# Tuning a helical minibinder against a hemerythrin-like protein

The surface this binder covers is helical, a strip of small and nonpolar side chains bordered by arginine, lysine and histidine. It belongs to a hemerythrin-like domain-containing protein from Alphaproteobacteria. Every structure and outcome here is computed, and none rests on a binding measurement.

Target sequence: MELPIMRRIVPQLKHDHAELKAVLEEVRRQGIGTTGGRQTLLAARALFVDHIRREDEEFYPDYRRLARQDPLRAATADQFSQEMVALGGQILAFFDKYKDGGSGIEFAVDFGRMSALLQSRWHKEEAILYARYEEMAMRSAA

Starting minibinder, 74 residues: SYEELREIIEALIRRFRRAYDDERDFDDDDDDEADELLEDLYVLESAYRYFQQNPGDPESGRELLRLVIEILRR

Structure prediction before any mutation:
């Protein structure tokens, strides 16, 4: 008899997305030419790593448990997880590229590209992956 | 000219934002168009904001022009 931590995991993950979006906007505003901007970039990196770890250690194992008897739902998690490996590498490479500064215009272009990748991913997660998790969790609790 | 470039960029940003909002709302499986629109929008917006804030940086103007030309070529 366990309170369904799974039901609370989706609100936490959505909060992570909102927090990362706000912190990344602060990086853009300050720029990587300032100490504050570079410090904020490092903070964003840490938040991103923590978010990915929470997904890998809490969300995906429980999603896969709920989807054990549903091959289509299980395939969704495998697809999202596999795509995240490549995306995660791109995002981390972006953080590492600018941790010590860099060209302002080059940063602006890369920041826009990285932001689009994240926004697209977060939209798909919230519209598809998290919604399917919540549907399965509700059915399991009935 | 600078004013012509500015007008083109602002028109492109408005067009892409509207197109992305339309595309995002309807198709789960056909996200490639939405993803391309979002990338163009965010890259152009980010580069444009930097250019506006750093008008004395000739690299920013050249890169912004390059981005616009690439977008219009498609």
């Amino acid at each position: 008899m366990e309170l369904p931590i799974m039901r609370r995991i989706v609100p936490q993950l959505k909060h992570d997305h909102a927090e990362l979006k706000a912190v990344l906007e602060e990086v853009r505003r300050q720029g990587i030419g300032t100490t504050g901007g570079r410090q904020t970039l490092l903070a964003a990196r840490a938040l991103f790593v923590d978010h990915i770890r929470r997904e890998d250690e809490e969300f995906y194992p429980d999603y896969r448990r709920l989807a054990r008897q549903d091959p289509l739902r299980a395939a969704t998690a495998d697809q999202f997880s596999q795509e995240m490996v490549a995306l995660g590498g791109q995002i981390l490479a972006f953080f590492d590229k600018y941790k010590d500064g860099g060209s302002g215009i080059e940063f602006a272009v890369d920041f826009g590209r990285m932001s689009a990748l994240l926004q697209s991913r977060w939209h798909k997660e919230e519209a598809i992956l998290y919604a399917r998790y919540e549907e399965m969790a509700m059915r399991s609790a009935a | 000219s600078y004013e012509e470039l500015r007008e083109i960029i602002e028109a492109l940003i408005r067009r892409f934002r509207r197109a992305y909002d339309d595309e995002r709302d309807f198709d789960d499986d056909d996200d490639d168009e939405a993803d391309e629109l979002l990338e163009d929008l965010y890259v152009l917006e980010s580069a444009y904001r930097y250019f506006q804030q750093n008008p004395g940086d000739p690299e920013s103007g050249r890169e912004l022009l390059r981005l616009v030309i690439e977008i219009l070529r498609r």

At the outset, the binder's second helix lays L38, Y42, V43, S46 and Y50 along the target between G104 and S120. Binder D35 and E39 form salt bridges with target K124 and R113, respectively. The preceding loop reaches target H123, while the third helix rests on target I105.

Each round mutates the working design, meaning the best so far, and is judged against it. Mutations are always in the binder.

## Round 1: L38→F, A47→L, Q53→N, E59→D

What comes of enlarging two nonpolar side chains and shortening two polar ones? The set is predicted to be damaging and is dropped.

L38 touches target A116, Q119 and S120, whereas F38 keeps only A116, and binder D35 loses its hydrogen bond to target S120. A rigid ring may fit here less well than leucine. L47 gains packing on target A108 and V109, but D59 slips back from target I105, and N53 stays peripheral.

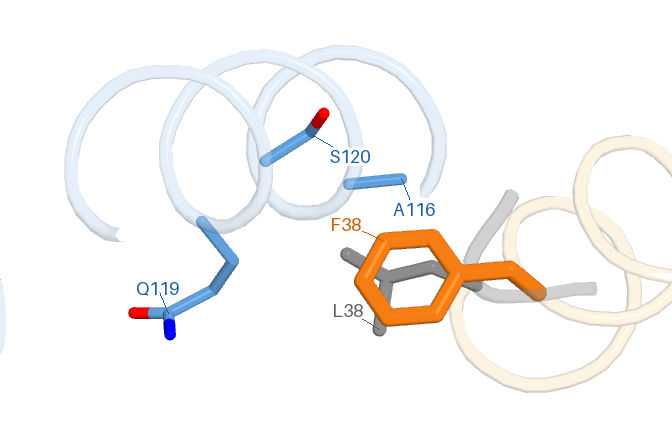
L38→F beside target A116, Q119 and S120, with the old side chain gray, the new one orange and target residues blue. Each close-up shows one of several predicted models, with close polar atoms joined by dashes; the text follows the consensus of the predictions, so the two can differ.

## Round 2: D29→P, R49→Q, S60→V, L72→R

How does a loop proline fare alongside three helix mutations? Together they are predicted to be advantageous, and all four enter the working design.

P29 settles against target A127 and I128, where aspartate made no lasting contact, and binder D30 gains a salt bridge to target K124. Q49 gives up a salt bridge to target E25 but hydrogen-bonds to target R28, which previously faced another positive charge. New packing and reduced repulsion are both plausible contributors. V60 touches target I105 as serine did, and R72 lies off the interface.

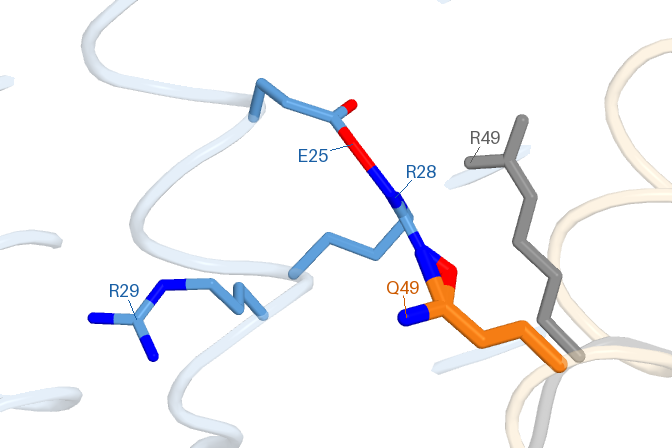
R49→Q with target E25, R28 and R29.

## Round 3: P29→T, L38→F, Y50→I, E63→I

What if threonine replaces that proline while the helices gain nonpolar residues? This is predicted to be severely damaging, and the working design stands.

No reliable bound arrangement emerges, so the new contacts are unknown. The replaced residues had packed all along the site, from target I105 through A116 to I128, and the loss cannot be assigned to any one of them.

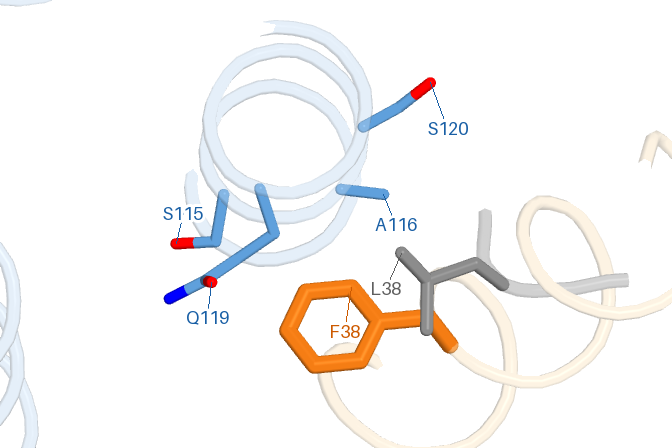
L38→F with target S115, A116, Q119 and S120.

## Round 4: R24→N, D30→Q, D35→N, E39→Y

Can four charged residues turn neutral? The exchange is predicted to be damaging and is not kept.

N24 loses arginine's hydrogen bond and packing with target H123. Q30 and Y39 give up salt bridges to target K124 and R113, although Y39 still hydrogen-bonds to R113 and adds packing on target A116 and L117. N35 preserves the bond to target S120. The added contacts apparently fail to offset the losses.

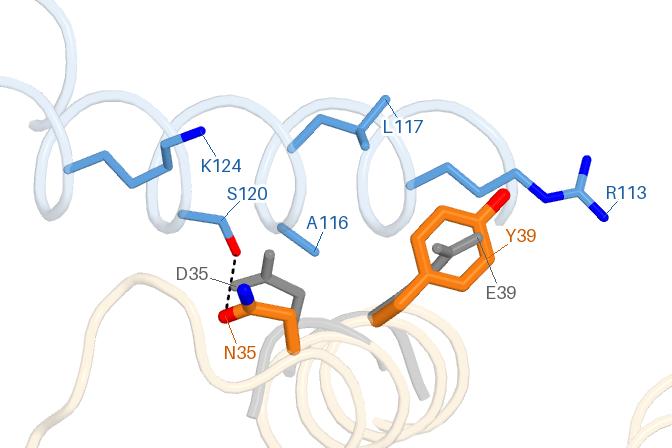
E39→Y and D35→N near target R113, A116, L117 and S120.

## Round 5: R24→M, D30→A, D35→E, E39→K

And if the same positions take other residues, including a reversed charge? These mutations are predicted to be tolerated, with no clear gain, so they are not adopted.

M24 still packs on target H123. A30 loses the salt bridge to target K124, but the longer E35 picks it up. K39 trades the bridge to target R113 for packing on target A116 and L117, suggesting that this charge pair is dispensable.

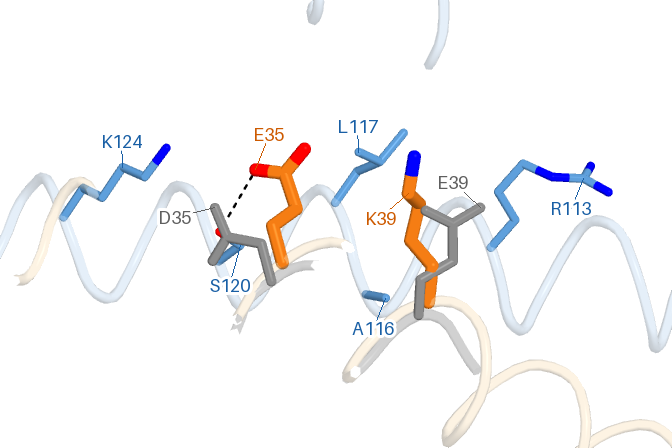
D35→E and E39→K among target R113, A116, L117, S120 and K124.

## Round 6: P29→E, V43→Y, S46→I, Q53→E

What do two glutamates and extra bulk midway along helix 2 bring? The combination is predicted to be highly damaging and is discarded.

The binder cannot be placed with confidence. In the working design, V43 sits against target G112 and R113, and S46 hydrogen-bonds to the backbone of target A108. Isoleucine cannot make that side-chain bond, and larger residues may hold the helices apart.

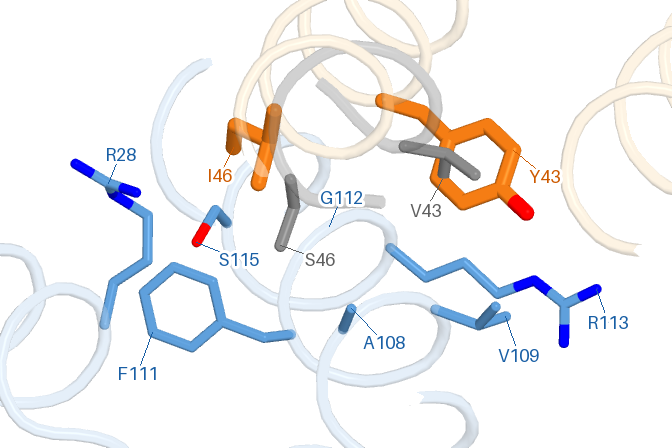
S46→I and V43→Y with target A108, V109, G112 and R113.

## Round 7: R24→Q, D35→N, E39→V, S46→W

How does a tryptophan combine with the removal of three charges? It makes a set that is predicted to be strongly damaging, so nothing carries forward.

W46 spreads over target R28, A108, F111 and G112 but lacks serine's backbone hydrogen bond. Q24 lets go of target H123, and V39 packs on target R113 without a salt bridge, while N35 still bonds to target S120. Touching more residues need not mean a better fit.

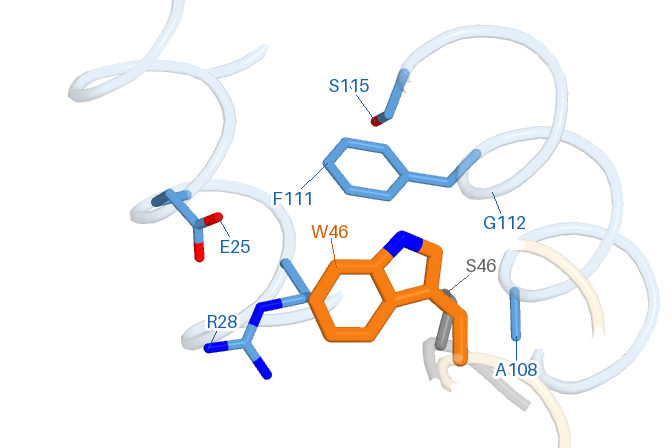
S46→W against target R28, A108, F111 and G112.

## Round 8: R24→L, P29→L, D30→Y, Y42→V

What follows when the loop grows more hydrophobic and helix 2 loses a ring? The result is predicted to be damaging and is set aside.

Y42 covers target G112, S115, A116 and Q119, but the shorter valine reaches only G112 and A116. L24 merely grazes target H123. These losses may outweigh the gains nearby: L29 adds target H123, and Y30 swaps its salt bridge for packing on target F80, K124 and I128 and a hydrogen bond to target E83.

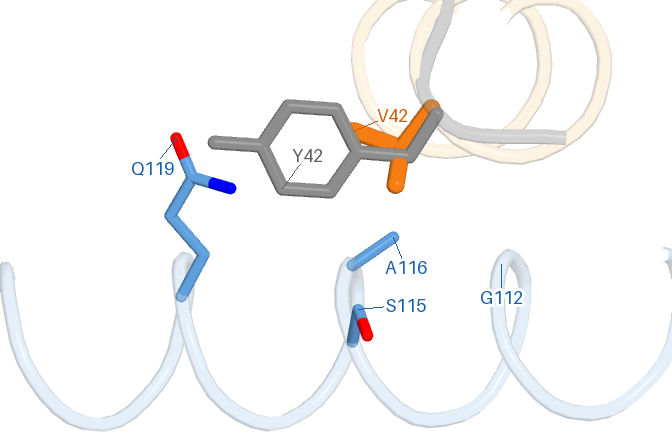
Y42→V over target G112, S115, A116 and Q119.

## Round 9: D35→Q, A47→P, Q49→R, E63→K

How does a more positive binder with a proline in helix 2 behave? The change is predicted to be very damaging and is rejected.

R49 regains its salt bridge to target E25 but again sits near the like charge of target R28. P47 packs on target A108 and V109, yet proline lacks the amide hydrogen that a helix relies on. Distortion could explain why binder V43 and E39 lose packing on target G112 and R113.

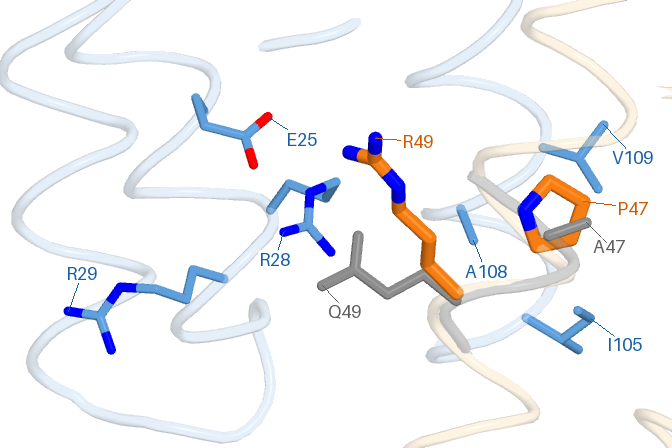
Q49→R and A47→P with target E25, R28, A108 and V109.

## Round 10: R24→Y, L38→Y, V43→L, E63→M

What about two tyrosines, a leucine and a methionine? They are predicted to be severely damaging as a group, and none is retained.

There is no dependable model of the complex. L38 and V43 had fitted against the target helix around A116 and G112, so enlarging both may crowd it, though neither mutation is tested alone.

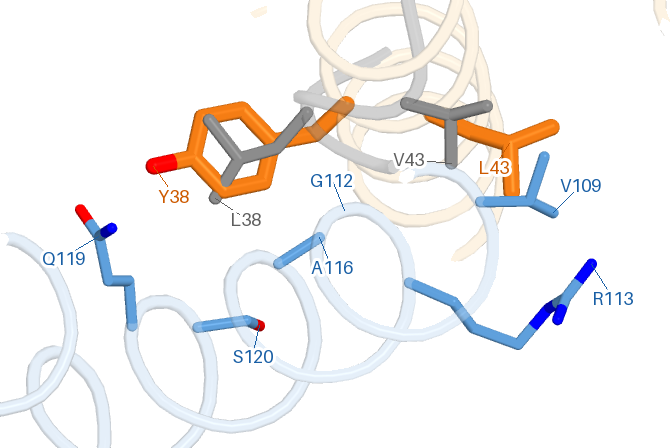
L38→Y and V43→L with target G112, R113, A116 and Q119.

## Round 11: L38→M, V43→H, S46→Y, Y50→N

Can helix 2 be resurfaced along its length? This version is predicted to be highly damaging, leaving the working design unchanged.

Its placement is uncertain. Rings now replace the compact side chains that faced target G112 and A108, so crowding is again a reasonable inference.

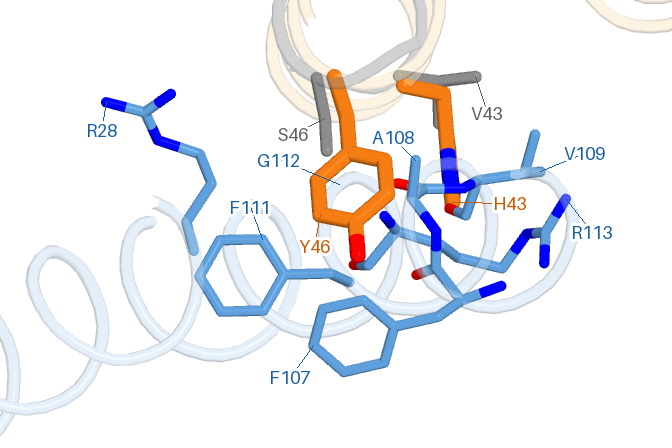
V43→H and S46→Y laid onto the working design's pose, near target A108, F111, G112 and R113.

## Round 12: D35→N, V43→W, S46→E, Y50→Q

Does that helix respond differently to tryptophan, glutamate and two amides? These too are predicted to be strongly damaging and are dropped.

No trustworthy binding geometry appears. N35 has kept its bond to target S120 before, so suspicion falls more on the bulk at binder positions 43 and 46, or on the loss of Y50's nonpolar contact with target G104, I105 and A108.

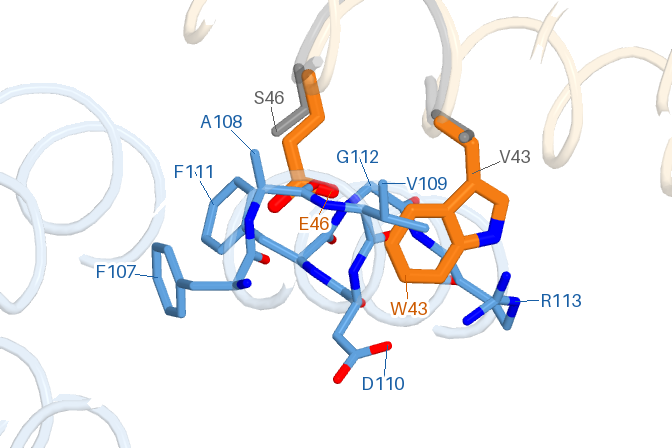
V43→W and S46→E superimposed on the working design's pose, beside target A108, V109, G112 and R113.

## Round 13: F16→L, D35→K, Q49→A, Y50→V

What happens when three side chains shrink and a fourth reverses charge? The set is predicted to be tolerated, leaving the design about level, and is not carried forward.

K35 and A49 lose hydrogen bonds to target S120 and R28, suggesting that neither bond is essential. V50 still packs on target G104 and I105, while binder V43 and S46 gain packing on target V109 and A108, perhaps compensating. L16, in helix 1, makes no lasting target contact.

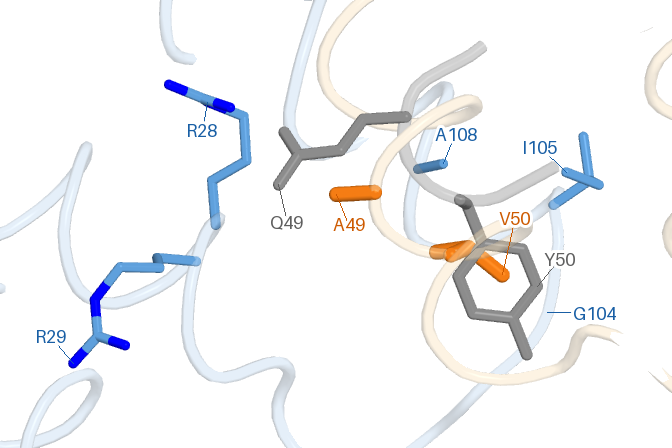
Y50→V and Q49→A with target R28, G104, I105 and A108.

## Round 14: R6→L, F16→L, D22→E, R24→Y

What do three mutations in helix 1 and a loop tyrosine do? They are predicted to be advantageous, and all join the working design.

Y24 packs on target H123 without arginine's hydrogen bond. Binder D25 and F26 now make backbone hydrogen bonds to that histidine, and F26 packs on it too, so a better-seated loop may explain the gain. L6, L16 and E22 have no persistent target contacts but could act through the fold, so tyrosine cannot take sole credit.

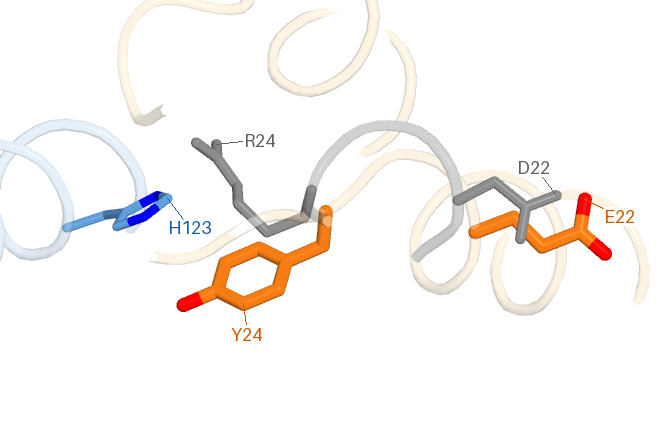
R24→Y and D22→E with target H123.

## Round 15: Y24→T, L38→Y, Y42→K, V60→F

Suppose two positions lose aromatic rings and two gain them: what then? The reshuffle is predicted to be very damaging and is discarded.

T24 leaves target H123, and the contacts of binder D25 and F26 with it vanish as well. K42 no longer covers target S115. Y38 adds a hydrogen bond to target Q119 and F60 stays on target I105, but the loosened loop may matter more.

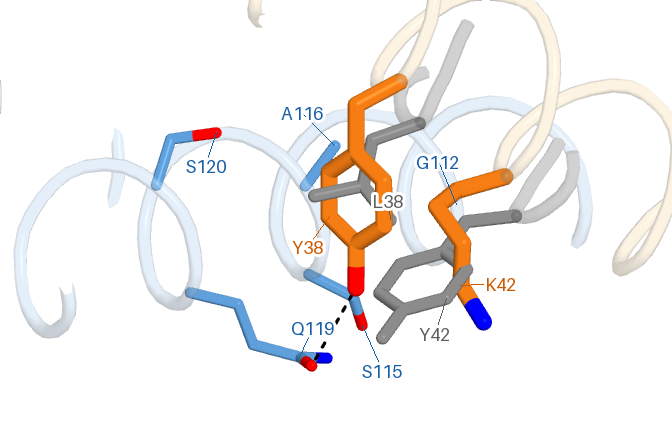
Y42→K and L38→Y facing target G112, S115, A116 and Q119.

## Round 16: E39→N, Y42→Q, Q49→A, Y50→V

How does helix 2 manage with four smaller side chains? They are predicted to be tolerated, making little difference, and the working design stays.

Q42 keeps tyrosine's packing on target G112, S115 and A116 and adds hydrogen bonds to target R28 and Q119. N39 loses the salt bridge to target R113, and binder S46 its backbone bond to target A108. In possible compensation, binder E45 pairs with target R28, and binder Q53 bonds to the backbone of target R28 and R29.

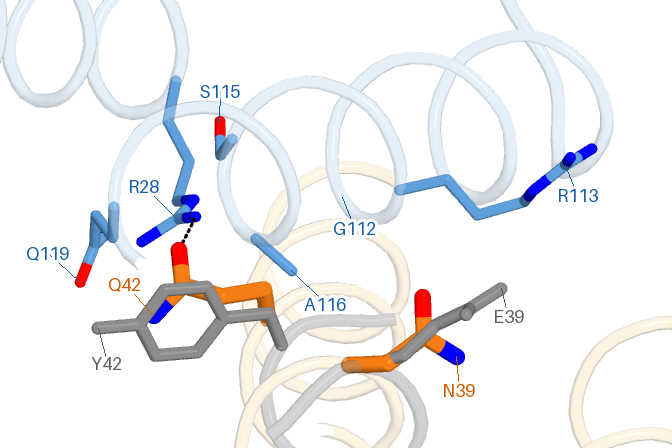
Y42→Q and E39→N among target R28, R113, S115, A116 and Q119.

## Round 17: P29→Y, E39→Q, Y42→S, V43→W

What results from two new rings, a glutamine and a serine? The combination is predicted to be severely damaging and is not kept.

The modelling finds no convincing complex. P29 had nestled among target H123, K124, A127 and I128, and Y42 had covered target G112, S115 and A116. Either loss could matter, as could the bulk of W43.

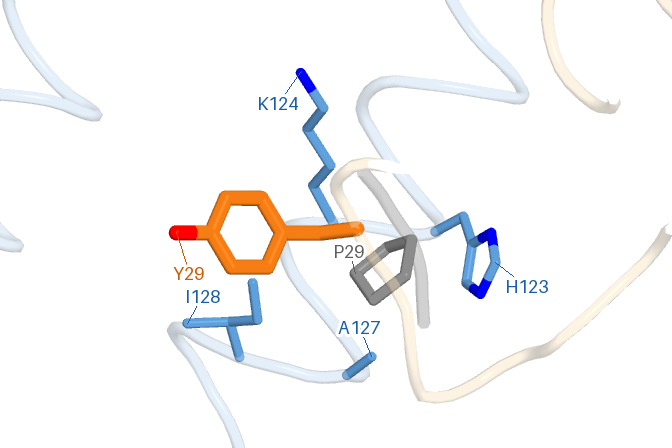
P29→Y overlaid on the working design's pose, with target H123, K124, A127 and I128.

## The resulting design

The best design overall comes from round 14 and carries R6→L, F16→L, D22→E, R24→Y, D29→P, R49→Q, S60→V and L72→R. It is predicted to improve on the start, and its interface is modelled with confidence.

Final sequence: SYEELLEIIEALIRRLRRAYDEEYDFDDPDDDEADELLEDLYVLESAYQYFQQNPGDPEVGRELLRLVIEIRRR

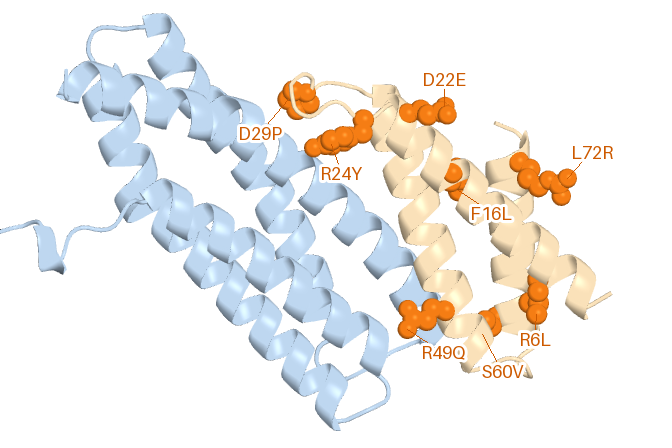
The whole final complex, with the target pale blue, the binder pale orange and side chains that differ from the start as orange spheres.

## What this target wants from a binder

Because mutations come in groups, preferences at single positions are inferences. In helix 2, the predictions favor compact V43 and S46 against target G112 and A108, and leucine at 38 against target A116 and Q119. Binder position 42 suits tyrosine or glutamine, both of which reach target S115, and position 50 accepts tyrosine or valine.

In the loop, they favor P29 against target A127 and I128, with Y24, D25 and F26 gathered around target H123. A neutral residue at binder position 49 appears preferable beside target R28, while the charges at 35 and 39 are negotiable.

The predictions argue against proline within helix 2, against pulling the loop off target H123 and, most consistently, against larger side chains at binder positions 43 and 46.